# Reshaping a nanobody against the antitoxin HigA

A phenylalanine on one of the target's helices marked this binding site, in a nonpolar patch bordered by acidic side chains. The target was the HigA-family addiction module antidote protein of Rhizobium rosettiformans, or possibly one domain of it.

Target sequence: MSDFPPVHPGEVLIGDFLKPLGLSQKVLAKALCISQTHISDVVNGRRAISAETALRLSRYFGTTAEFWIGMQATYELELARDHYQHIIDAEVKPCIA

Starting nanobody: QVQLQESGGGLVQAGGSLRLSCTASGRGFSDYGIGWFRQAPGKDREFVAAISFNGRRTDNAGSVKGRFTISRDNAKNTVYLQMNSLKPEDTAVYYCAASWGSYRMSLSSVVYWGQGTQVTVSS

Predicted starting complex, target first:
């Protein structure tokens, strides 16, 4: 496993899109036709990227929507593994055929 | 849906160099972070290096830091692992791996695996 913690897609949005392109969150929110609070919450990891937001981002930046949704799903699963996997292993038994 | 194929493995003397390539076919290569894992006989598969979807972020395992360099060329759908100052303990099957977007790689976060390429470092 790499040394880095799970990466929220909002960190990718600000570090790999907004900053290199010189775009503010305000400009992005206007371009996507969603609230600035919504964008701020995503960038700061307080809000998940929904399917609708993923579609708006994919159209604006030229990615696939699956790019954003996939990162969101991976983040949530890795975070849950870090916190709960040992508990789940202890209390949930496989349904063996 | 991305298919990964490794190349560039082989036999090399200790202290030598090899360059591995991972070429992707299918749609959306530039959407994936790409990494390399390796597995020596009788050992678990371990992380080697990763590069983010746009190449702006990289990470290396401590055991290869300063010796291995990962890079990517999205126009060619290819990721490279330059391996310098090779040691016998670097002997393993090397696997290319894809995950969404970022450079964090763990066995559980990999979405697609390559078939592997053998690297053997003789003393």

Every structure and binding outcome here was computed rather than measured. Numbering is sequential along each chain, not by an antibody scheme.

That phenylalanine, target Phe67, initially touched the nanobody's Asp31 in CDR1, Phe53 in CDR2 and Trp100 in CDR3. Further along CDR3, Ser106, Ser108 and the backbone of Ser109 hydrogen-bonded to target Glu78. Each candidate was built on the running best, beginning with this design.

## R27W + D31N

The CDR1 changes R27W + D31N were expected to hurt binding and were dropped. Binder Arg27 had no lasting contact, but Asp31 had hydrogen-bonded to target Thr64. The candidate could not be placed reliably on the target, so neither change could be singled out.

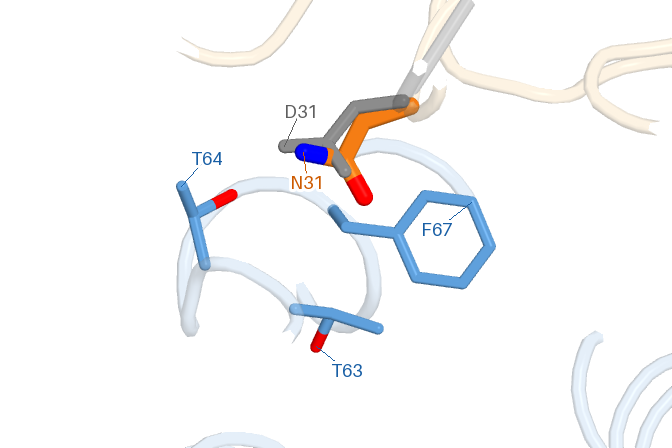
D31N beside target Thr63, Thr64 and Phe67, with the old side chain gray, the new one orange and target residues blue. Only one of the repeated predictions is pictured each time, with dashes for its possible hydrogen bonds; the description keeps to bonds found in a majority of the models.

## G101N + S108D

With G101N + S108D in CDR3, the nanobody was a poorer predicted binder, and its placement was uncertain. Binder Gly101 had grazed target Phe67 and Met71, while Ser108 had hydrogen-bonded to target Glu78 and Arg81. Asparagine may have crowded the first site, or aspartate may have repelled the glutamate.

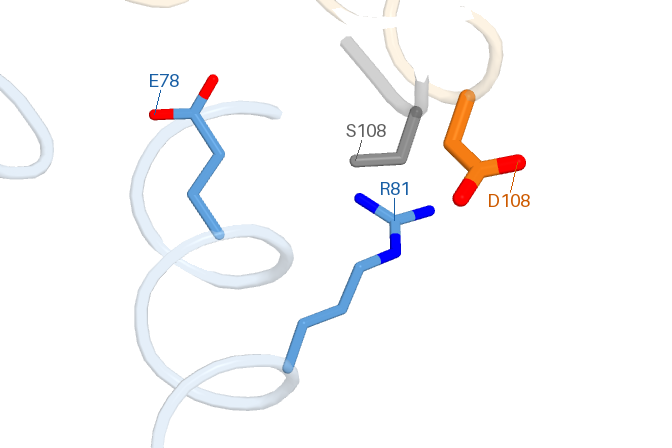
S108D with target Glu78 and Arg81.

## F53L + G101F

F53L + G101F was predicted to bind far more weakly. Binder Phe53 had nestled against target Val12, Asp16, Phe17 and Phe67. No dependable complex emerged, but leucine plausibly covered that patch less fully, and a ring replacing binder Gly101 may not have fitted.

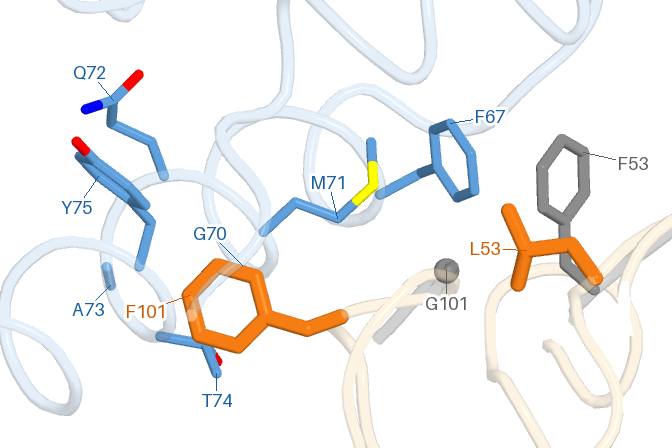
F53L + G101F laid onto the earlier design's pose, near target Phe67, Gly70, Met71 and Thr74.

## F53R + S99K

A much poorer predicted binder came from F53R + S99K, with no clear binding orientation. One change put a charge where the binder's ring had met nonpolar surface, and the other lengthened CDR3's Ser99, which had only brushed target Thr74. Burying either charge could have been costly.

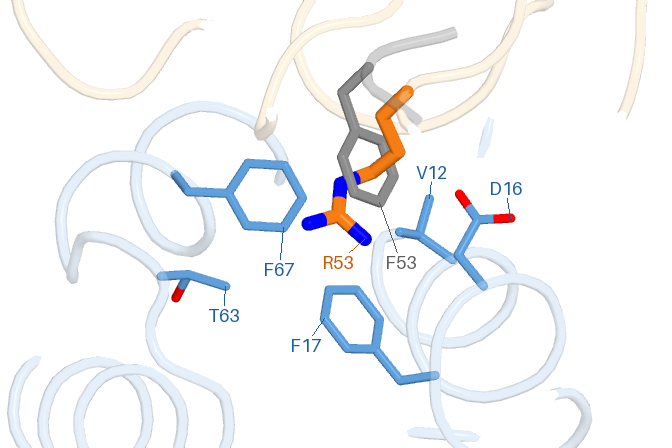
F53R among target Val12, Asp16, Phe17 and Phe67.

## S30G + L107P

S30G + L107P left predicted binding about the same, and the starting design remained the running best. Neither position, in CDR1 and CDR3 respectively, held the target before or after. Elsewhere, binder Arg56 traded contact with target Pro20 for a hydrogen bond to the target's Gly15 backbone. Binder Arg57 lost its salt bridge to target Asp16, and Ser109 its bond to target Glu78.

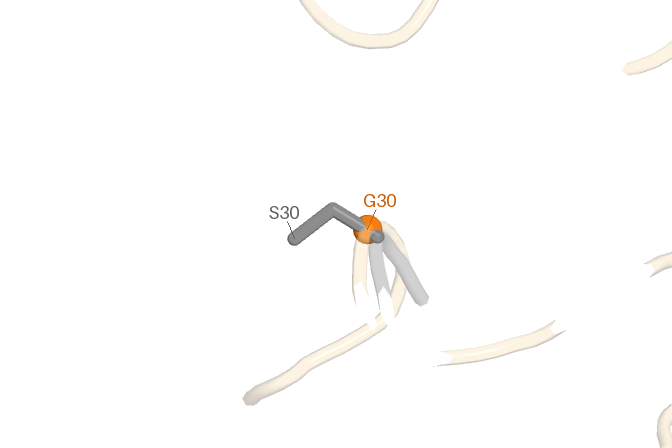
S30G, with no target residue near enough to draw.

## G101L + R104K

The CDR3 pair G101L + R104K was expected to hurt greatly and gave no trustworthy arrangement. Binder Arg104 had lightly touched target Phe4, Pro5 and Val7. Every replacement of binder Gly101 had now accompanied a loss, suggesting little room there, although none was made alone.

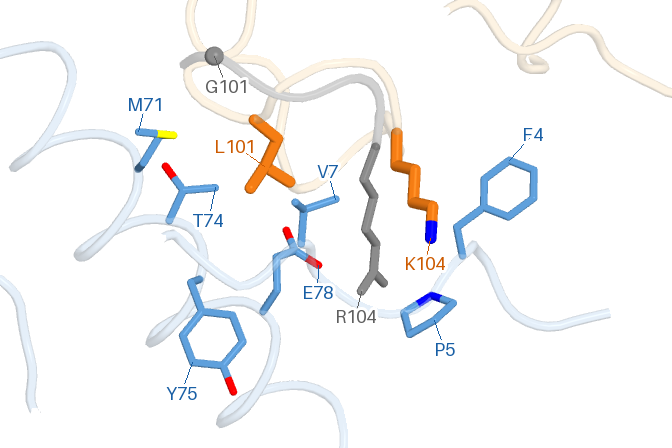
G101L + R104K near target Phe4, Pro5, Val7, Met71 and Thr74.

## S30G + Y32F

S30G + Y32F was predicted to bind more tightly and became the running best. Neither CDR1 position engaged the target steadily, before or after, so the contacts did not explain the gain. An effect on loop shape was one possibility.

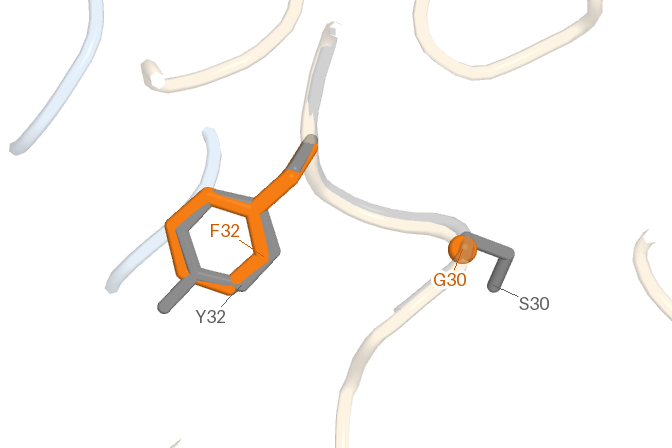
S30G + Y32F, with no target residue within drawing range.

## R56S + M105W

R56S + M105W made a poorer predicted binder and was set aside. In the running best, CDR2's Arg56 formed a salt bridge with target Asp16 and leaned on target Pro20; serine offered only a hydrogen bond to the aspartate. CDR3's Met105 had skimmed target Met1 and Ser2, whereas Trp105 bonded to that serine backbone to backbone. This and gains elsewhere perhaps failed to repay the loss of arginine.

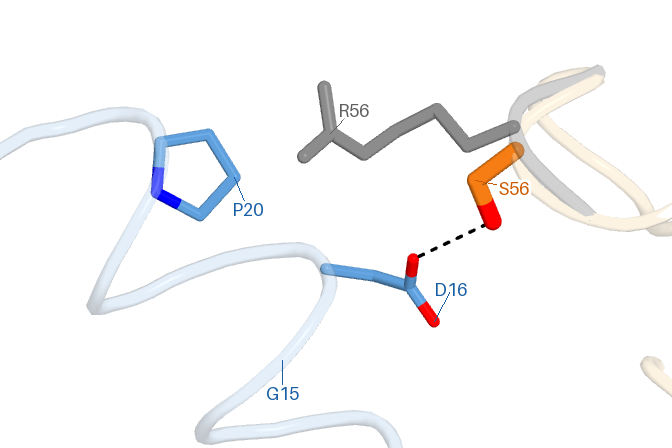
R56S beside target Gly15, Asp16 and Pro20.

## F53N + D59I

Much weaker binding was predicted for F53N + D59I in CDR2, and the complex was left uncertain. Small, polar asparagine probably could not replace the broad face of binder Phe53. Binder Asp59 had touched target Phe4 and hydrogen-bonded to target Ser2, a bond that an isoleucine side chain cannot make.

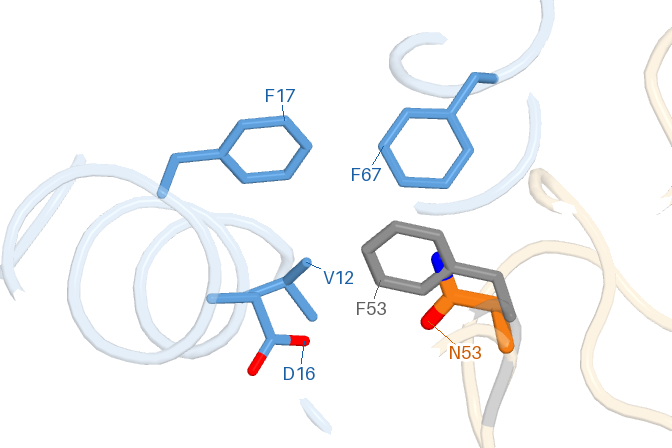
F53N facing target Val12, Asp16, Phe17 and Phe67.

## S102R + S108T

The CDR3 changes S102R + S108T were expected to help, and both were carried forward. Where binder Ser102 had scarcely reached target Val7, arginine lay against it and formed a salt bridge with target Glu78. Binder Thr108 stayed against target Arg81 but lost serine's hydrogen bonds. The new charge pair was a plausible benefit, though its effect was not isolated.

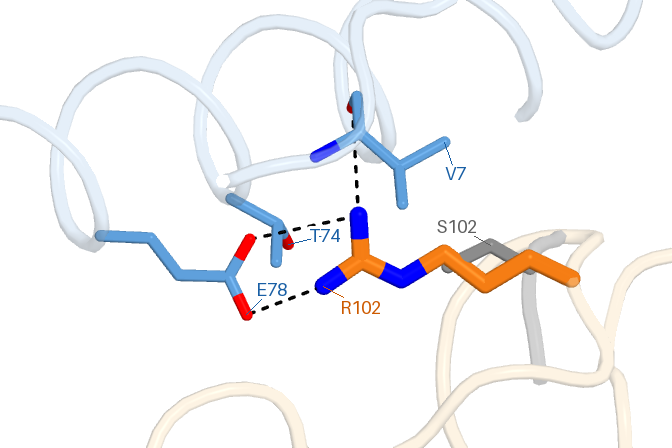
S102R with target Val7, Thr74 and Glu78.

## N54Y + R56W

N54Y + R56W yielded a far poorer predicted binder. In CDR2, Asn54 had hydrogen-bonded to target Asp16, and Arg56 had rested on target Pro20. Two large rings may have overfilled this edge, but there was no reliable structure to check.

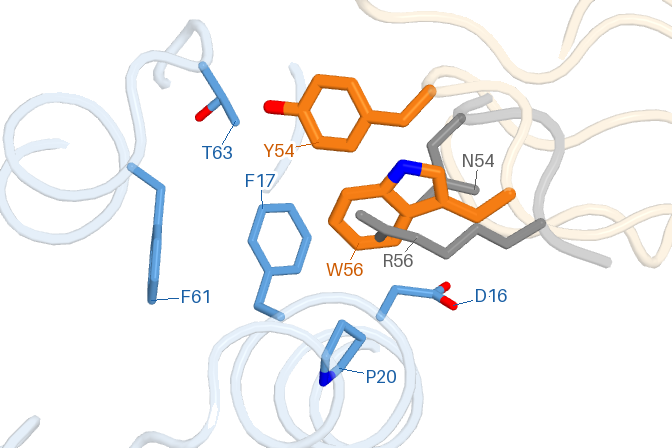
N54Y + R56W near target Asp16, Phe17 and Pro20.

## R104Y + T108S

R104Y + T108S was predicted to bind much more weakly and was not kept. Binder Arg104 had contacted target Phe4, and tyrosine reached target Ser2 as well. Binder Ser108 remained against target Arg81 and added a backbone hydrogen bond to it. Binder Tyr103 gained contact with target Phe4, while Arg102 came away from target Val7. These modest shifts did not explain so large a loss.

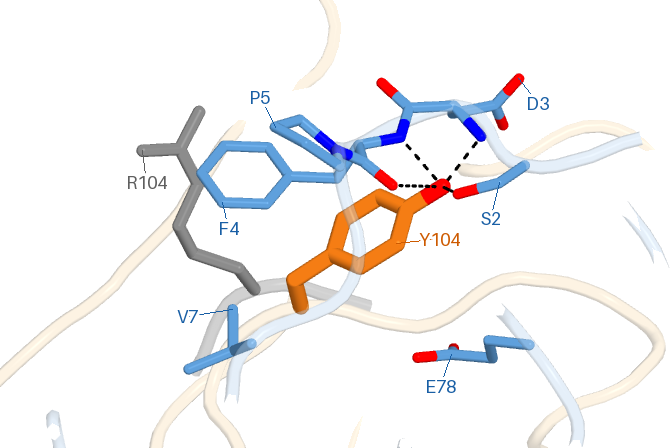
R104Y beside target Ser2, Phe4, Pro5, Val7 and Glu78.

## S99A + R102S

S99A + R102S was expected to hurt, leaving the running best in place. Binder position 99 had no persistent contact in either form. Removing binder Arg102 cost the salt bridge to target Glu78 and most contact with target Val7, which probably mattered in this setting, even though binder Thr108 gained a hydrogen bond to the glutamate.

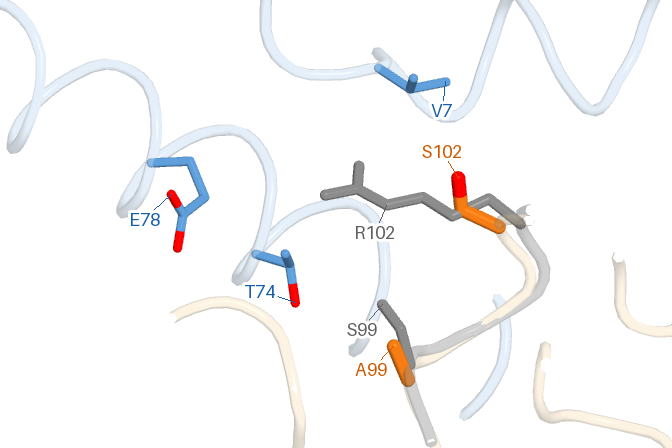
S99A + R102S with target Val7, Thr74 and Glu78.

## R102S + R104Y

R102S + R104Y was a far better predicted binder and took over as the running best. Binder Tyr104 spread beyond target Phe4 onto Ser2, Pro5, Pro6 and Glu78, and hydrogen-bonded to the glutamate. Binder Ser102 gave up the salt bridge but kept contact with target Val7. Framework Phe47 reached target Met1, and binder Asp59 met target Phe4, albeit near the like charge of target Asp3.

Each change had already appeared in a losing candidate. Perhaps tyrosine could settle against target Glu78 only once binder Arg102 made way, although the earlier tyrosine candidate also differed at position 108.

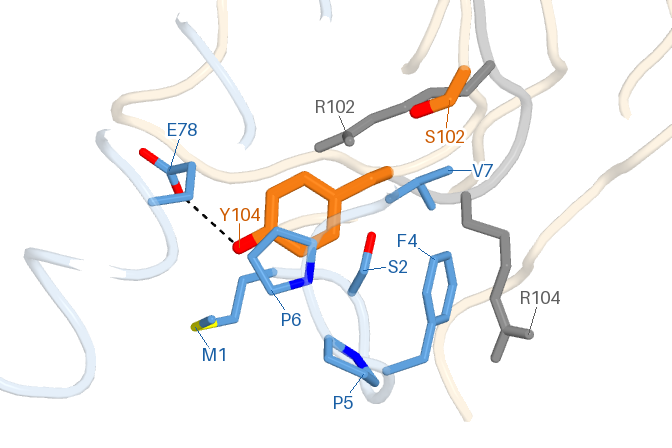
R102S + R104Y alongside target Ser2, Phe4, Pro5, Pro6, Val7 and Glu78.

## F53R + S106T

F53R + S106T was expected to hurt severely, and no convincing placement was found. Arginine again displaced the binder's ring from the nonpolar patch, the likelier cause. Threonine's extra methyl could also have disturbed the hydrogen bond from binder Ser106 to target Glu78.

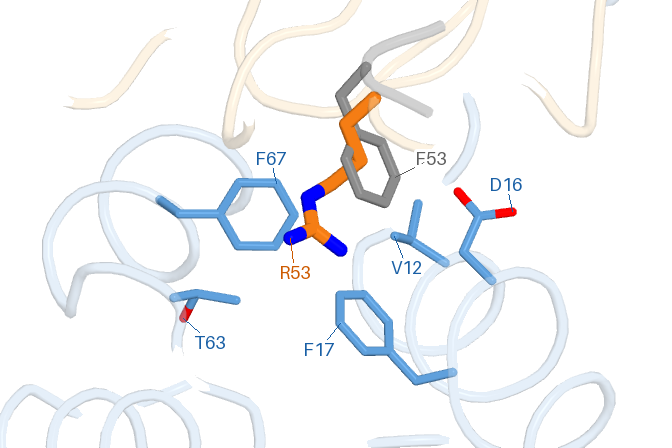
F53R next to target Val12, Asp16, Phe17 and Phe67.

## D59M + Y104W

The candidate with D59M + Y104W was predicted to bind far more weakly. Methionine kept contact with target Phe4 and removed the like-charge pairing. Tryptophan hydrogen-bonded to target Ser2 and the backbone of Phe4 and Pro5, but lacked tyrosine's bond to target Glu78 and its packing on target Phe4. Binder Phe53, Tyr103 and Met105 also lost contacts, suggesting that the new bonds came at the expense of overall fit.

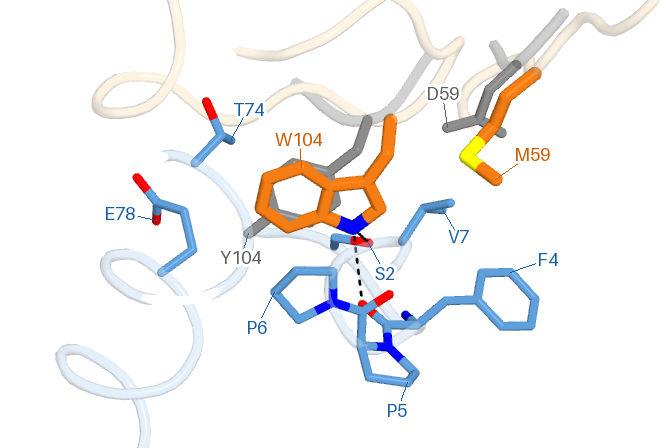
D59M + Y104W near target Ser2, Phe4, Pro5, Pro6, Val7 and Glu78.

## D31L + N54S

D31L + N54S gave a much poorer predicted binder. Binder Leu31 lay against target Thr63, Thr64 and Phe67 but lost aspartate's hydrogen bond. Binder Ser54 preserved the bond to target Asp16, while Phe53 slipped off target Val12. Added nonpolar contact apparently could not offset these losses.

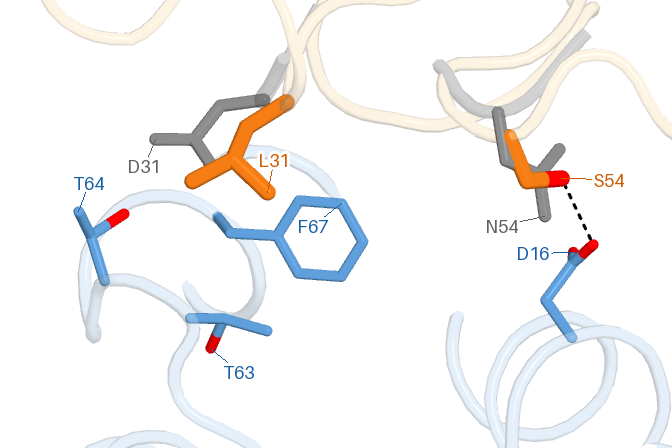
D31L + N54S with target Asp16, Thr63, Thr64 and Phe67.

## The resulting design and what HigA asks of a binder

The best design overall carried S30G + Y32F + R104Y + S108T. It was predicted to bind far more tightly than the start, through a confidently modelled interface.

Final nanobody: QVQLQESGGGLVQAGGSLRLSCTASGRGFGDFGIGWFRQAPGKDREFVAAISFNGRRTDNAGSVKGRFTISRDNAKNTVYLQMNSLKPEDTAVYYCAASWGSYYMSLTSVVYWGQGTQVTVSS

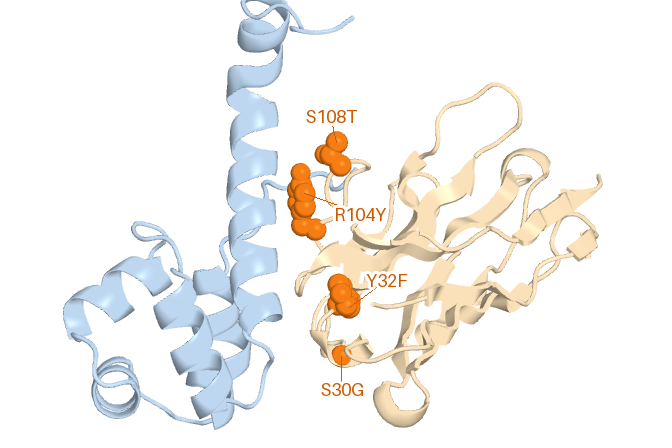
The whole final complex, with the target pale blue, the binder pale orange and side chains that differ from the start as orange spheres.

The predictions favored aromatic binder residues on two surfaces. Phe53 and the never-varied Trp100 covered the helical patch around target Phe67, while Tyr103 and Tyr104 met the target's N-terminal loop. Tyr104 was favored in company with a small Ser102 and Thr108.

Around these rings, the models favored compact polar side chains: binder Asp31 for target Thr64, Asn54 for target Asp16, and Ser106 and Thr108 for target Glu78. Judging from paired changes, they argued against replacing binder Phe53 or Asp31, enlarging Gly101, putting bulky rings at 54 and 56, or using tryptophan at 104 or an acid at 108.